# Editing a nanobody against Takifugu twinfilin-1-like protein

The target, Takifugu twinfilin-1-like protein (possibly a single domain): MFKGMDVPVGQELKDLFAKFFNGDKYGVIKITIQENELWAGSFKEFTESRDQDIESAVLPLLDDDASCYILYRLGFPGSGYYLWVYLCWVPVQISKGEKMMYLSSRAKLREEFGSGFIFREFNPETKEEVVSGFESILADWQRKNGRS

The starting nanobody, numbered sequentially along its chain: QVQLQESGGGLVMTGGSLRLSCAVSGRSISRYVIAWFRQAPGKEREFVSGMNGSGSTTYSADSVKDRFTISRDKTKNTVYLQMNSLKPEDTAVYYCAAVALKVDFVPTDIELFLYWGQGTQVTVSS

Here is the predicted structure of the unmutated complex.
């Protein structure tokens, strides 16, 4: 069993997640592993307009030589909470060790964020895969909610 | 469990100086964006000055940026606010606040800050 492959979620991150759940302000959260811990990093406020566009909201947060997690807020579900897209960015340039560390920690982060709030997850290795994955997920989201 | 404790407040004459301290226990200050907020009587709590966890970025509100300087001492796990050329409008309770973010900027949104000290009173008399 690889001890370094199951990175714990710290209480500070859990507290921040509770804040994001209860607010409408932030629609994108970047999370990284630093010193064997999960850290919230960059985030983006959503207005109801073009700030949700993937090219402006997600792609600028993705480094070609570093992995991260992204939590992206889907629309407004009307029940007082949002559903989210959860991606694990594992670009082709990163080491095998870093890739395994991020992939192995996906489940714990999902559980601590709240698996019931995750609409879809995926693990893109290129920005083209990020865009095409989001396009497919957003189309599916819109179809299932019956709204344009 | 991270705890923040402010000290260094007091009564000072207009034009004087004070240095506030925010002692952090339980965790390294390098884990947090740490910022000072203040609340004057009858007003909302407002951002004053902050520093990211690496110490690479500081940011201060326009009303104080020429007079207040944020700094830290990692060996004492303490963040400081040097307040110079104090004015009566600087009179407030000053709070130290923290949030565990790895960022290269200083967020100023009060709602992001999850851990708060009890505050220290600064009174600037004419």
């Amino acid at each position: 069993m690889f001890k370094g492959m199951d990175v714990p979620v710290g209480q500070e991150l859990k507290d921040l997640f509770a804040k994001f759940f209860n607010g409408d302000k932030y629609g994108v959260i970047k999370i990284t592993i630093q010193e064997n811990e999960l850290w919230a990093g960059s985030f983006k406020e959503f207005t109801e307009s073009r700030d949700q566009d993937i090219e402006s909201a997600v792609l600028p947060l993705l480094d070609d030589d570093a992995s991260c997690y992204i939590l992206y807020r889907l629309g407004f579900p009307g029940s007082g909470y949002y559903l989210w897209v959860y991606l694990c960015w594992v670009p082709v340039q990163i080491s095998k060790g870093e890739k395994m560390m991020y992939l192995s920690s996906r489940a714990k982060l999902r559980e601590e964020f709240g698996s019931g709030f995750i609409f879809r997850e995926f693990n893109p290795e290129t920005k083209e895969e990020v865009v095409s994955g989001f396009e497919s997920i957003l189309a599916d989201w819109q179809r299932k909610n019956g709204r344009s | 469990q991270v705890q923040l404790q402010e000290s260094g407040g007091g009564l000072v004459m207009t034009g004087g100086s004070l240095r506030l301290s925010c002692a952090v226990s339980g965790r390294s200050i390098s884990r947090y964006v740490i910022a000072w907020f203040r609340q004057a009587p009858g007003k909302e709590r407002e951002f004053v000055s902050g520093m990211n966890g690496s110490g690479s970025t500081t940011y201060s509100a326009d009303s104080v940026k020429d007079r207040f300087t944020i700094s830290r001492d990692k060996t004492k796990n303490t963040v400081y606010l040097q307040m110079n050329s104090l004015k009566p409008e600087d009179t407030a309770v000053y709070y130290c606040a923290a949030v565990a973010l790895k960022v290269d900027f200083v967020p100023t949104d009060i709602e992001l800050f999850l851990y708060w000290g009890q505050g220290t009173q600064v009174t600037v008399s004419s």

All structures and binding effects here are predictions rather than measurements, and they may be mistaken.

## Trial 1: phenylalanine 105 to methionine, aspartate 109 to serine

These edits greatly reduce predicted binding, so the starting design remains the current lead. In the binder's CDR3 loop, Phe105 rests against target Phe43, while Asp109 forms a salt bridge with target Lys25 and a hydrogen bond with target Tyr26. The variant cannot be placed reliably on the target. Methionine lacks the flat ring and serine the charge, and either loss could be responsible.

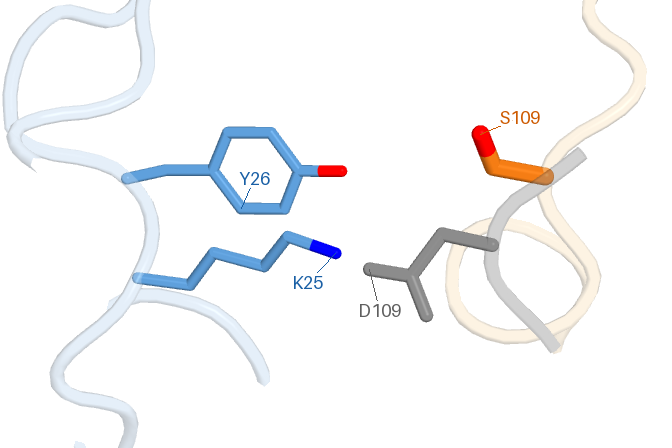
Aspartate 109 to serine, with the old side chain gray, the new one orange, and target Lys25 and Tyr26 blue. Here and below, any dashes link polar atoms that lie close in one sampled model; only those that persist from model to model count as bonds in the text.

## Trial 2: lysine 102 to arginine, phenylalanine 113 to tyrosine

Predicted binding is essentially unchanged, and neither edit is kept. Like lysine, binder Arg102 touches target Trp39 and hydrogen-bonds to target Ala40 through the backbone, but it loses the contact with target Gln34. Binder position 113 makes no consistent contact with either ring. Elsewhere, binder Glu111 gains a salt bridge to target Lys25, without net benefit.

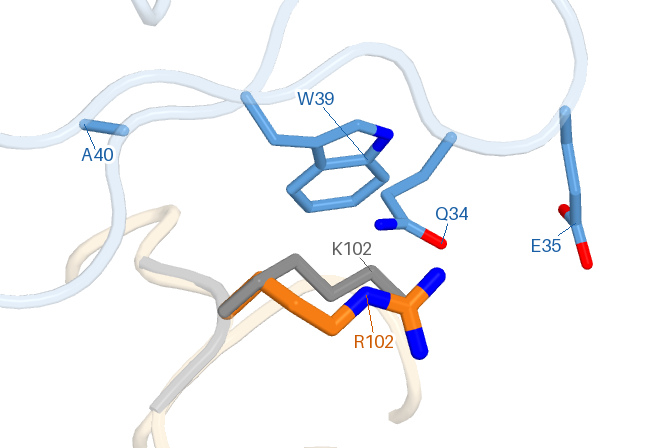
Lysine 102 to arginine, beside target Gln34, Trp39 and Ala40.

## Trial 3: leucine 112 to valine, tyrosine 115 to tryptophan

This variant ranks far lower and is dropped. In the current lead, binder Leu112 sits against an aromatic cluster of target Phe20, Tyr26 and Phe43, and binder Tyr115 touches target Glu12 and hydrogen-bonds to Asp15. No dependable arrangement emerges after the edits. Valine may be too short for the cluster, or tryptophan too bulky beside the target helix.

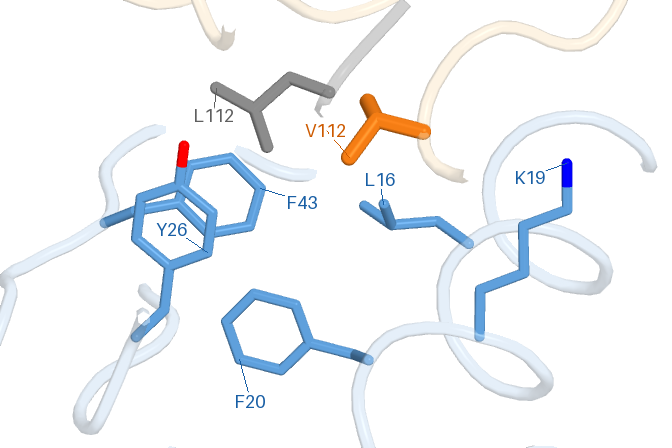
Leucine 112 to valine, among target Phe20, Tyr26 and Phe43.

## Trial 4: leucine 101 to phenylalanine, leucine 112 to glutamine

Predicted binding is weaker, and the current lead stands. Binder Phe101 extends beyond leucine's contact with target Ala40 to reach Leu16, Tyr26 and Phe43. Binder Gln112 keeps target Tyr26 and Phe43, trading Phe20 for Lys25 and a hydrogen bond to Glu45. However, binder Val103 leaves target Gly41, and binder Asp109 loses its hydrogen bond to target Tyr26. The new contacts may not repay these losses and the cost of a polar amide among aromatic rings.

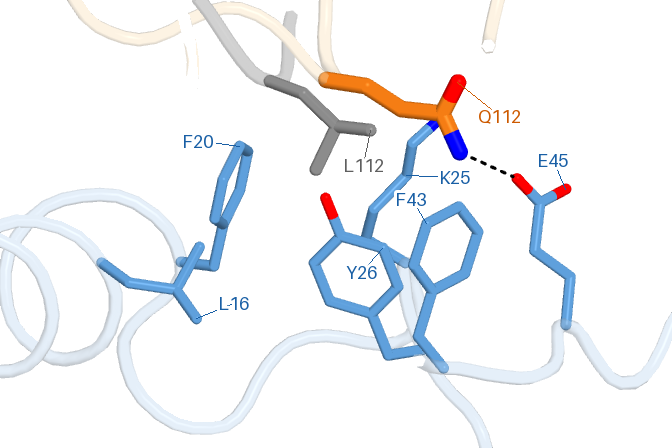
Leucine 112 to glutamine, with target Phe20, Lys25, Tyr26, Phe43 and Glu45.

## Trial 5: proline 107 to arginine, leucine 114 to glutamine

The variant is expected to be a much weaker binder and is set aside. Binder Pro107 only grazes target Phe43, whereas binder Leu114 lies along the target helix at Asp15, Leu16 and Lys19. The edited nanobody has no trustworthy placement, perhaps because it loses proline's restraint on the loop, leucine's nonpolar surface, or both.

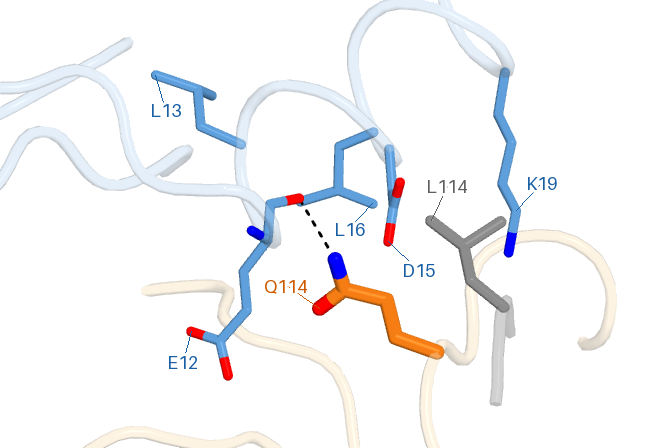
Leucine 114 to glutamine, near target Asp15, Leu16 and Lys19.

## Trial 6: leucine 101 to alanine, glutamate 111 to aspartate

Predicted binding is greatly improved, and both edits enter the current lead. Where binder Leu101 pressed on target Ala40, alanine just brushes Trp39, Ala40 and Phe43. Binder Glu111 scarcely met target Lys19 and Lys25, but the shorter aspartate forms a salt bridge with Lys25. Binder Leu114 loses contact with target Leu16.

Less bulk at 101 may let the loop settle while aspartate positions its charge well. Neither edit can be credited alone, particularly as a similar salt bridge accompanies no gain in trial 2.

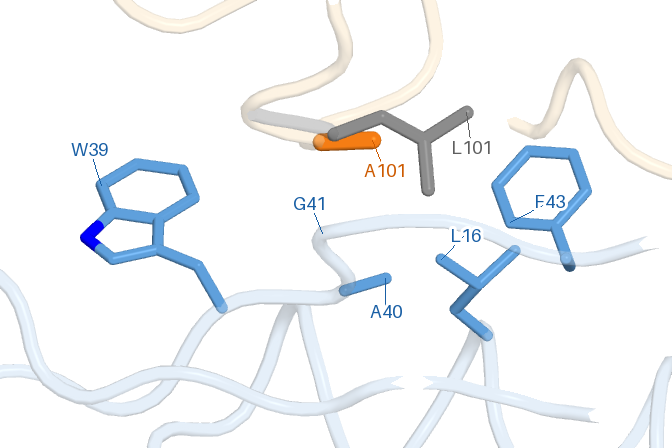
Leucine 101 to alanine, facing target Trp39, Ala40 and Phe43.

## Trial 7: phenylalanine 105 to leucine, leucine 112 to isoleucine

Against the current lead from trial 6, this pair ranks far lower and is discarded. Binder Leu105 loses phenylalanine's hold on target Phe43. Binder Ile112 keeps the aromatic cluster but misses target Leu16, which Leu112 now reaches. New contacts from binder Ala101 to target Phe43 and binder Leu114 to target Leu16 do not compensate, suggesting that shape matters beyond hydrophobicity.

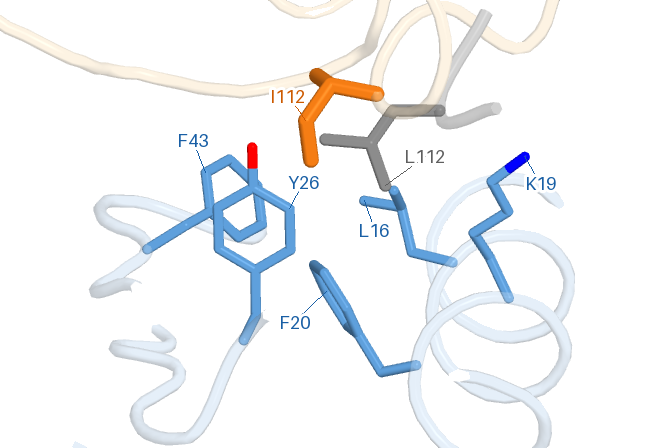
Leucine 112 to isoleucine, with target Leu16, Phe20, Tyr26 and Phe43.

## Trial 8: leucine 112 to valine, tyrosine 115 to phenylalanine

Predicted binding is much weaker, leaving the current lead in place. Binder Val112 retains target Tyr26 and Phe43 but loses Leu16 and Phe20. Binder Phe115 settles on target Glu12, which tyrosine only skims in the current lead, and binder Leu114 regains target Leu16. Incomplete filling of the cluster would fit both this trial and trial 3, although each also alters position 115.

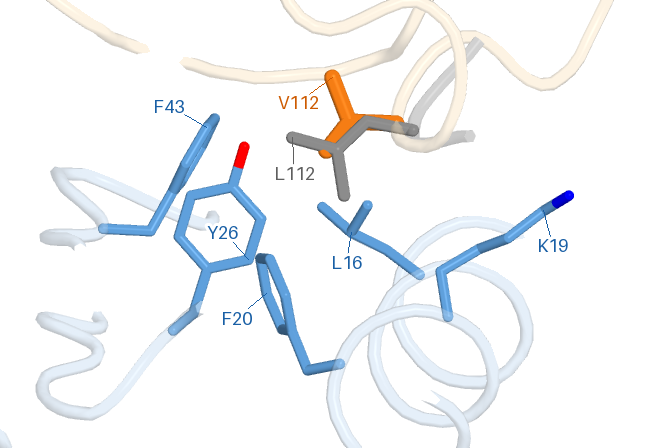
Leucine 112 to valine, beside target Leu16, Phe20, Tyr26 and Phe43.

## Trial 9: alanine 100 to arginine, proline 107 to valine

The edits sharply reduce predicted binding and are not retained. Beforehand, binder Ala100 contacts target Glu12 and binder Pro107 contacts target Phe43; afterwards, the docking is uncertain. Arginine could in principle pair with the glutamate, but it may lack room, and valine may change the loop's shape.

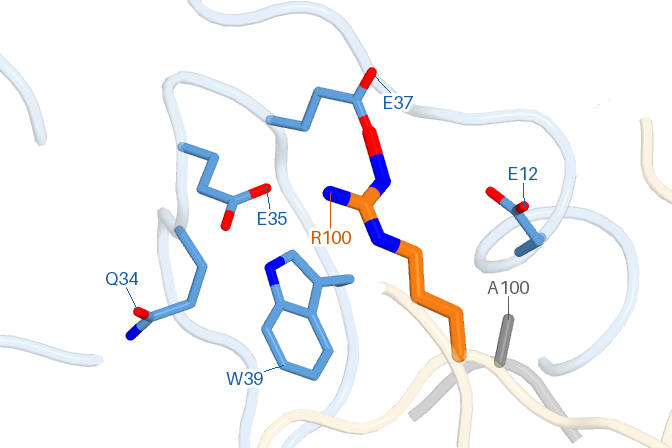
Alanine 100 to arginine, near target Glu12, Glu37 and Trp39.

## Trial 10: phenylalanine 105 to alanine, leucine 112 to alanine

The double alanine variant ranks far lower and is rejected. Binder Phe105 and Leu112 both cover target Phe43, and the leucine also meets target Leu16, Phe20 and Tyr26. No convincing complex is predicted without them, probably because methyl groups bury too little of this hydrophobic surface.

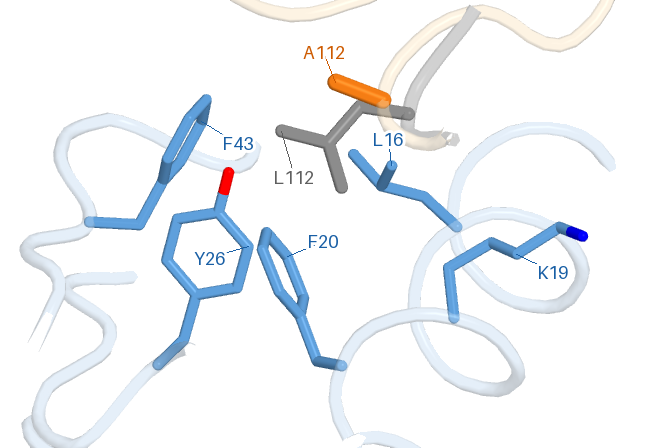
Leucine 112 to alanine, overlaid on the earlier design's pose, with target Phe20, Tyr26 and Phe43.

## Trial 11: phenylalanine 105 to tyrosine, aspartate 109 to tyrosine

With two tyrosines, predicted binding is far weaker, so the current lead holds. Binder Phe105 contacts target Phe43, and binder Asp109 engages target Lys25 and Tyr26 while lying near the like charge of Glu45. The variant's position is unresolved. Any relief of repulsion seems outweighed by the missing salt bridge, extra bulk at 109 or a hydroxyl at 105.

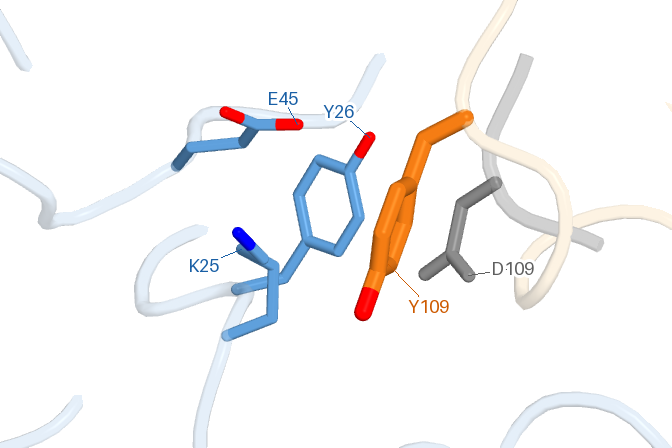
Aspartate 109 to tyrosine, with target Lys25, Tyr26 and Glu45.

## Trial 12: proline 107 to histidine, leucine 114 to arginine

This design is expected to be a far weaker binder and goes no further. Binder Pro107 lies against target Phe43 and binder Leu114 against target Asp15 and Lys19, but their replacements cannot be located with confidence. As in trial 5, a looser loop or a polar group against the helix could explain the decline.

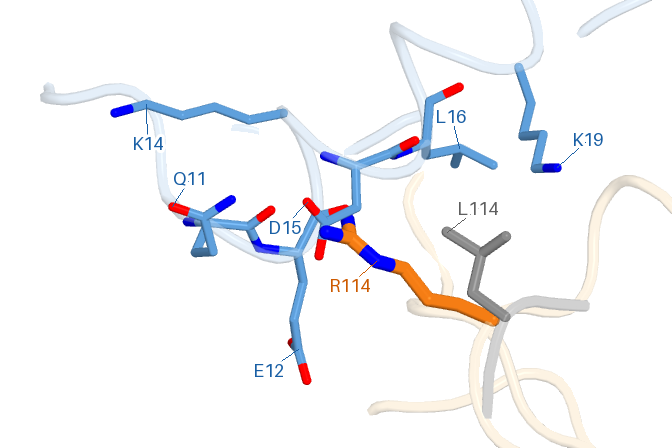
Leucine 114 to arginine, superposed on the earlier design's pose, near target Asp15 and Lys19.

## Trial 13: alanine 101 to tryptophan, proline 107 to valine

Predicted binding is greatly reduced, and both edits are dropped. Binder Trp101 replaces alanine's light contacts with packing against target Ser42 and Phe43, while binder Val107 loses proline's contact with Phe43. Binder Lys102 loses its backbone hydrogen bond to target Ala40, and binder Val103 leaves target Gly41. Although binder residues 113 to 115 gain contacts on the target helix, the large ring or the missing proline may shift the loop along the target strand.

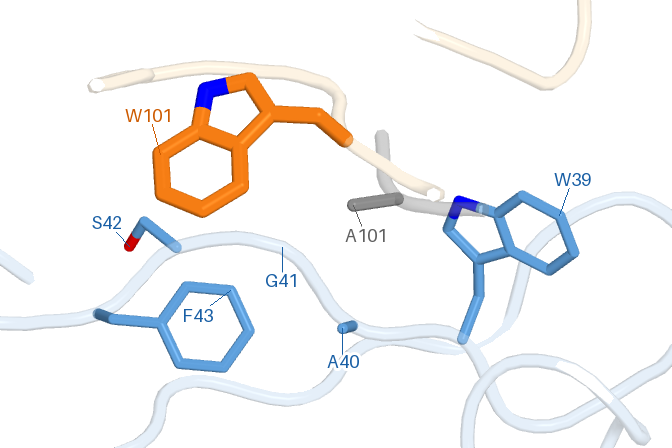
Alanine 101 to tryptophan, alongside target Ala40, Gly41, Ser42 and Phe43.

## Trial 14: lysine 102 to threonine, leucine 112 to glutamate

The pair ranks far below the current lead and is not adopted. Binder Lys102 lies on target Gln34 and Trp39 and bonds to the Ala40 backbone, while binder Leu112 occupies the hydrophobic cluster. The variant yields no reliable binding geometry. Burying glutamate's charge is plausibly costly, and threonine lacks lysine's reach.

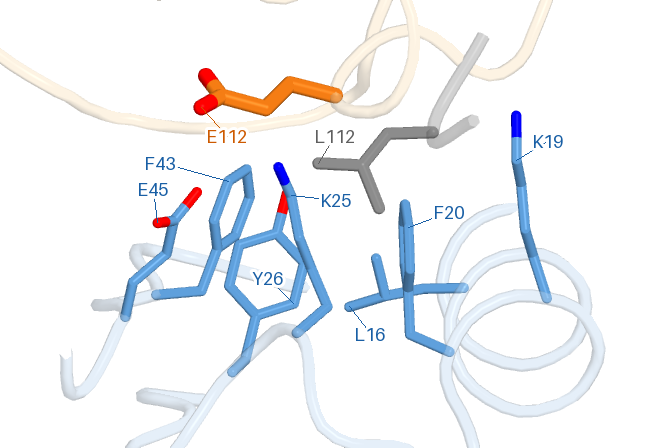
Leucine 112 to glutamate, among target Phe20, Tyr26, Phe43 and Glu45.

## Trial 15: tyrosine 32 to valine, tyrosine 115 to phenylalanine

Predicted binding is much weaker, and the current lead is kept. In CDR1, binder Tyr32 touches and hydrogen-bonds to target Glu12, whereas binder Tyr115 only brushes target Glu12 and Asp15. How the variant would sit is unclear. Losing Tyr32 is a plausible cause, but Phe115 also appears in trial 8 and cannot be excluded.

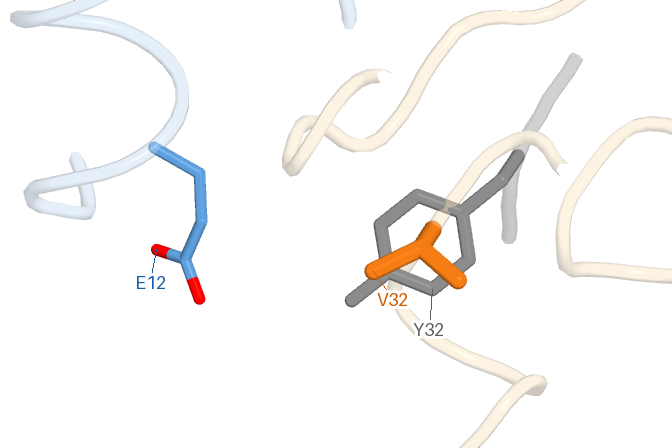
Tyrosine 32 to valine, next to target Glu12.

## Trial 16: phenylalanine 105 to leucine, aspartate 109 to leucine

The two leucines reduce predicted binding severely and are discarded. Binder Phe105 no longer offers a ring to target Phe43, nor binder Asp109 a carboxylate to target Lys25 and Tyr26, and no well-defined complex results. Together with trials 1 and 11, this suggests that at least one of these chemistries is hard to replace.

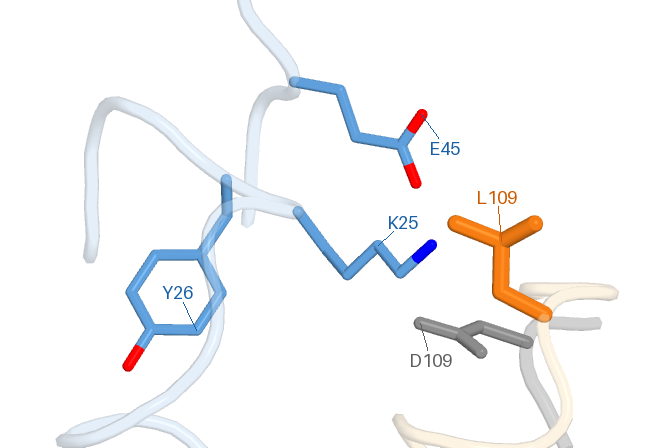
Aspartate 109 to leucine, near target Lys25, Tyr26 and Glu45.

## Trial 17: serine 54 to asparagine, valine 103 to threonine

Predicted binding is stronger, and both edits join the current lead. Binder Val103 contacts target Gly41 and Phe43, whereas threonine contacts Ser42 and Phe43. Binder Asp104 gains hydrogen bonds to target Ser42, including through the backbone, and binder Lys102 gains one to target Gln34.

Threonine has valine's branched shape with an added hydroxyl, which may suit this partly polar strand. Binder position 54, in CDR2, has no persistent contact before or after, though an indirect contribution remains possible.

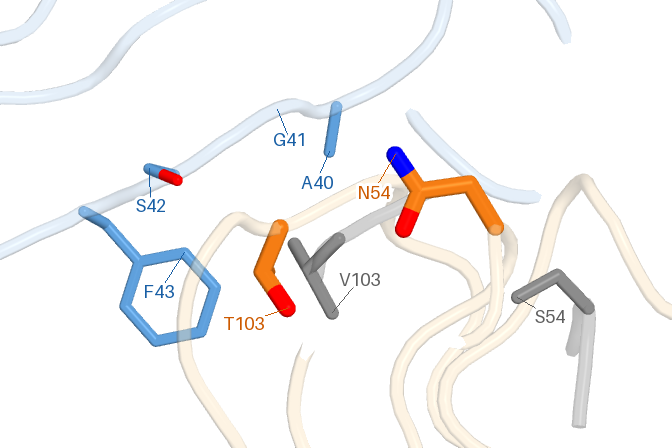
Valine 103 to threonine and serine 54 to asparagine, with target Gly41, Ser42 and Phe43.

## Trial 18: arginine 31 to tyrosine, alanine 101 to glycine

This variant ranks far lower, and neither edit is carried forward. Binder Arg31 forms salt bridges with target Glu35 and Glu37, and both touches target Trp39 and makes a backbone hydrogen bond with it. Binder Ala101 now rests on target Ala40. The edited design finds no secure placement, perhaps because tyrosine cannot supply the positive charge or glycine makes CDR3 too flexible.

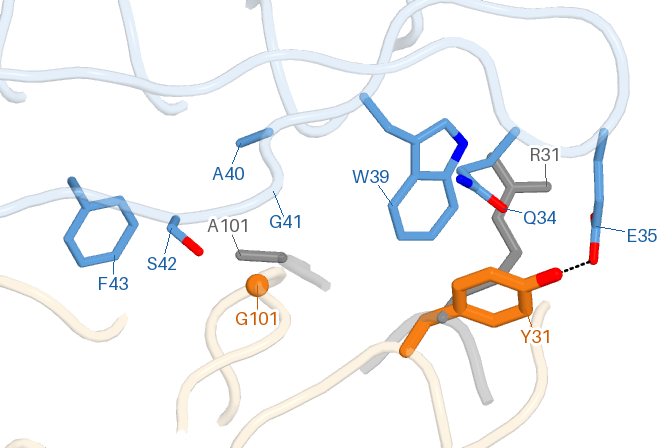
Arginine 31 to tyrosine and alanine 101 to glycine, with target Glu35, Trp39 and Ala40.

## The final design and what the target favors

The best design overall comes from trial 17: QVQLQESGGGLVMTGGSLRLSCAVSGRSISRYVIAWFRQAPGKEREFVSGMNGNGSTTYSADSVKDRFTISRDKTKNTVYLQMNSLKPEDTAVYYCAAVAAKTDFVPTDIDLFLYWGQGTQVTVSS

It carries serine 54 to asparagine, leucine 101 to alanine, valine 103 to threonine and glutamate 111 to aspartate. Its predicted binding is far stronger than that of the starting design, and its interface is modelled with confidence.

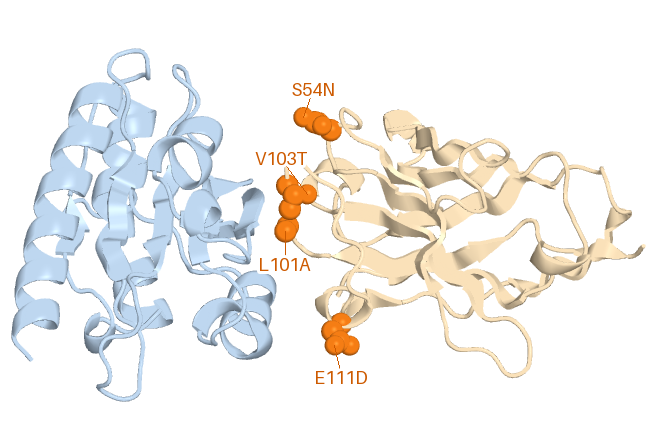
The final complex, with the target pale blue, the binder pale orange and the side chains that differ from the start as orange spheres.

The predictions favor closely fitted hydrophobic cover for target Phe20, Tyr26 and Phe43, supplied by leucine at binder position 112 and phenylalanine at 105. Along the target strand from Ala40 to Phe43, they favor a small alanine at binder position 101 and threonine at 103, with hydrogen bonds from binder Lys102 and Asp104.

Complementary charges surround this core. Binder Arg27 and Arg31 meet the acidic patch of target Glu12, Glu35 and Glu37, and binder Asp109 pairs with target Lys25. Aspartate is also favored at 111, although in the final model it rests on target Phe20 rather than bridging to Lys25. Binder Tyr32, Ala100 and Tyr115 cover target Trp39 and Glu12 between them, and binder Leu114 lies against target Lys19.

The predictions disfavor designs that shrink, reshape or add polarity to binder positions 105 and 112, put bulk at 100 or 101, remove the charge at 31 or 109, or replace Tyr32, Pro107, Leu114 or Tyr115. Because every trial pairs two edits, each preference for a single position remains an inference.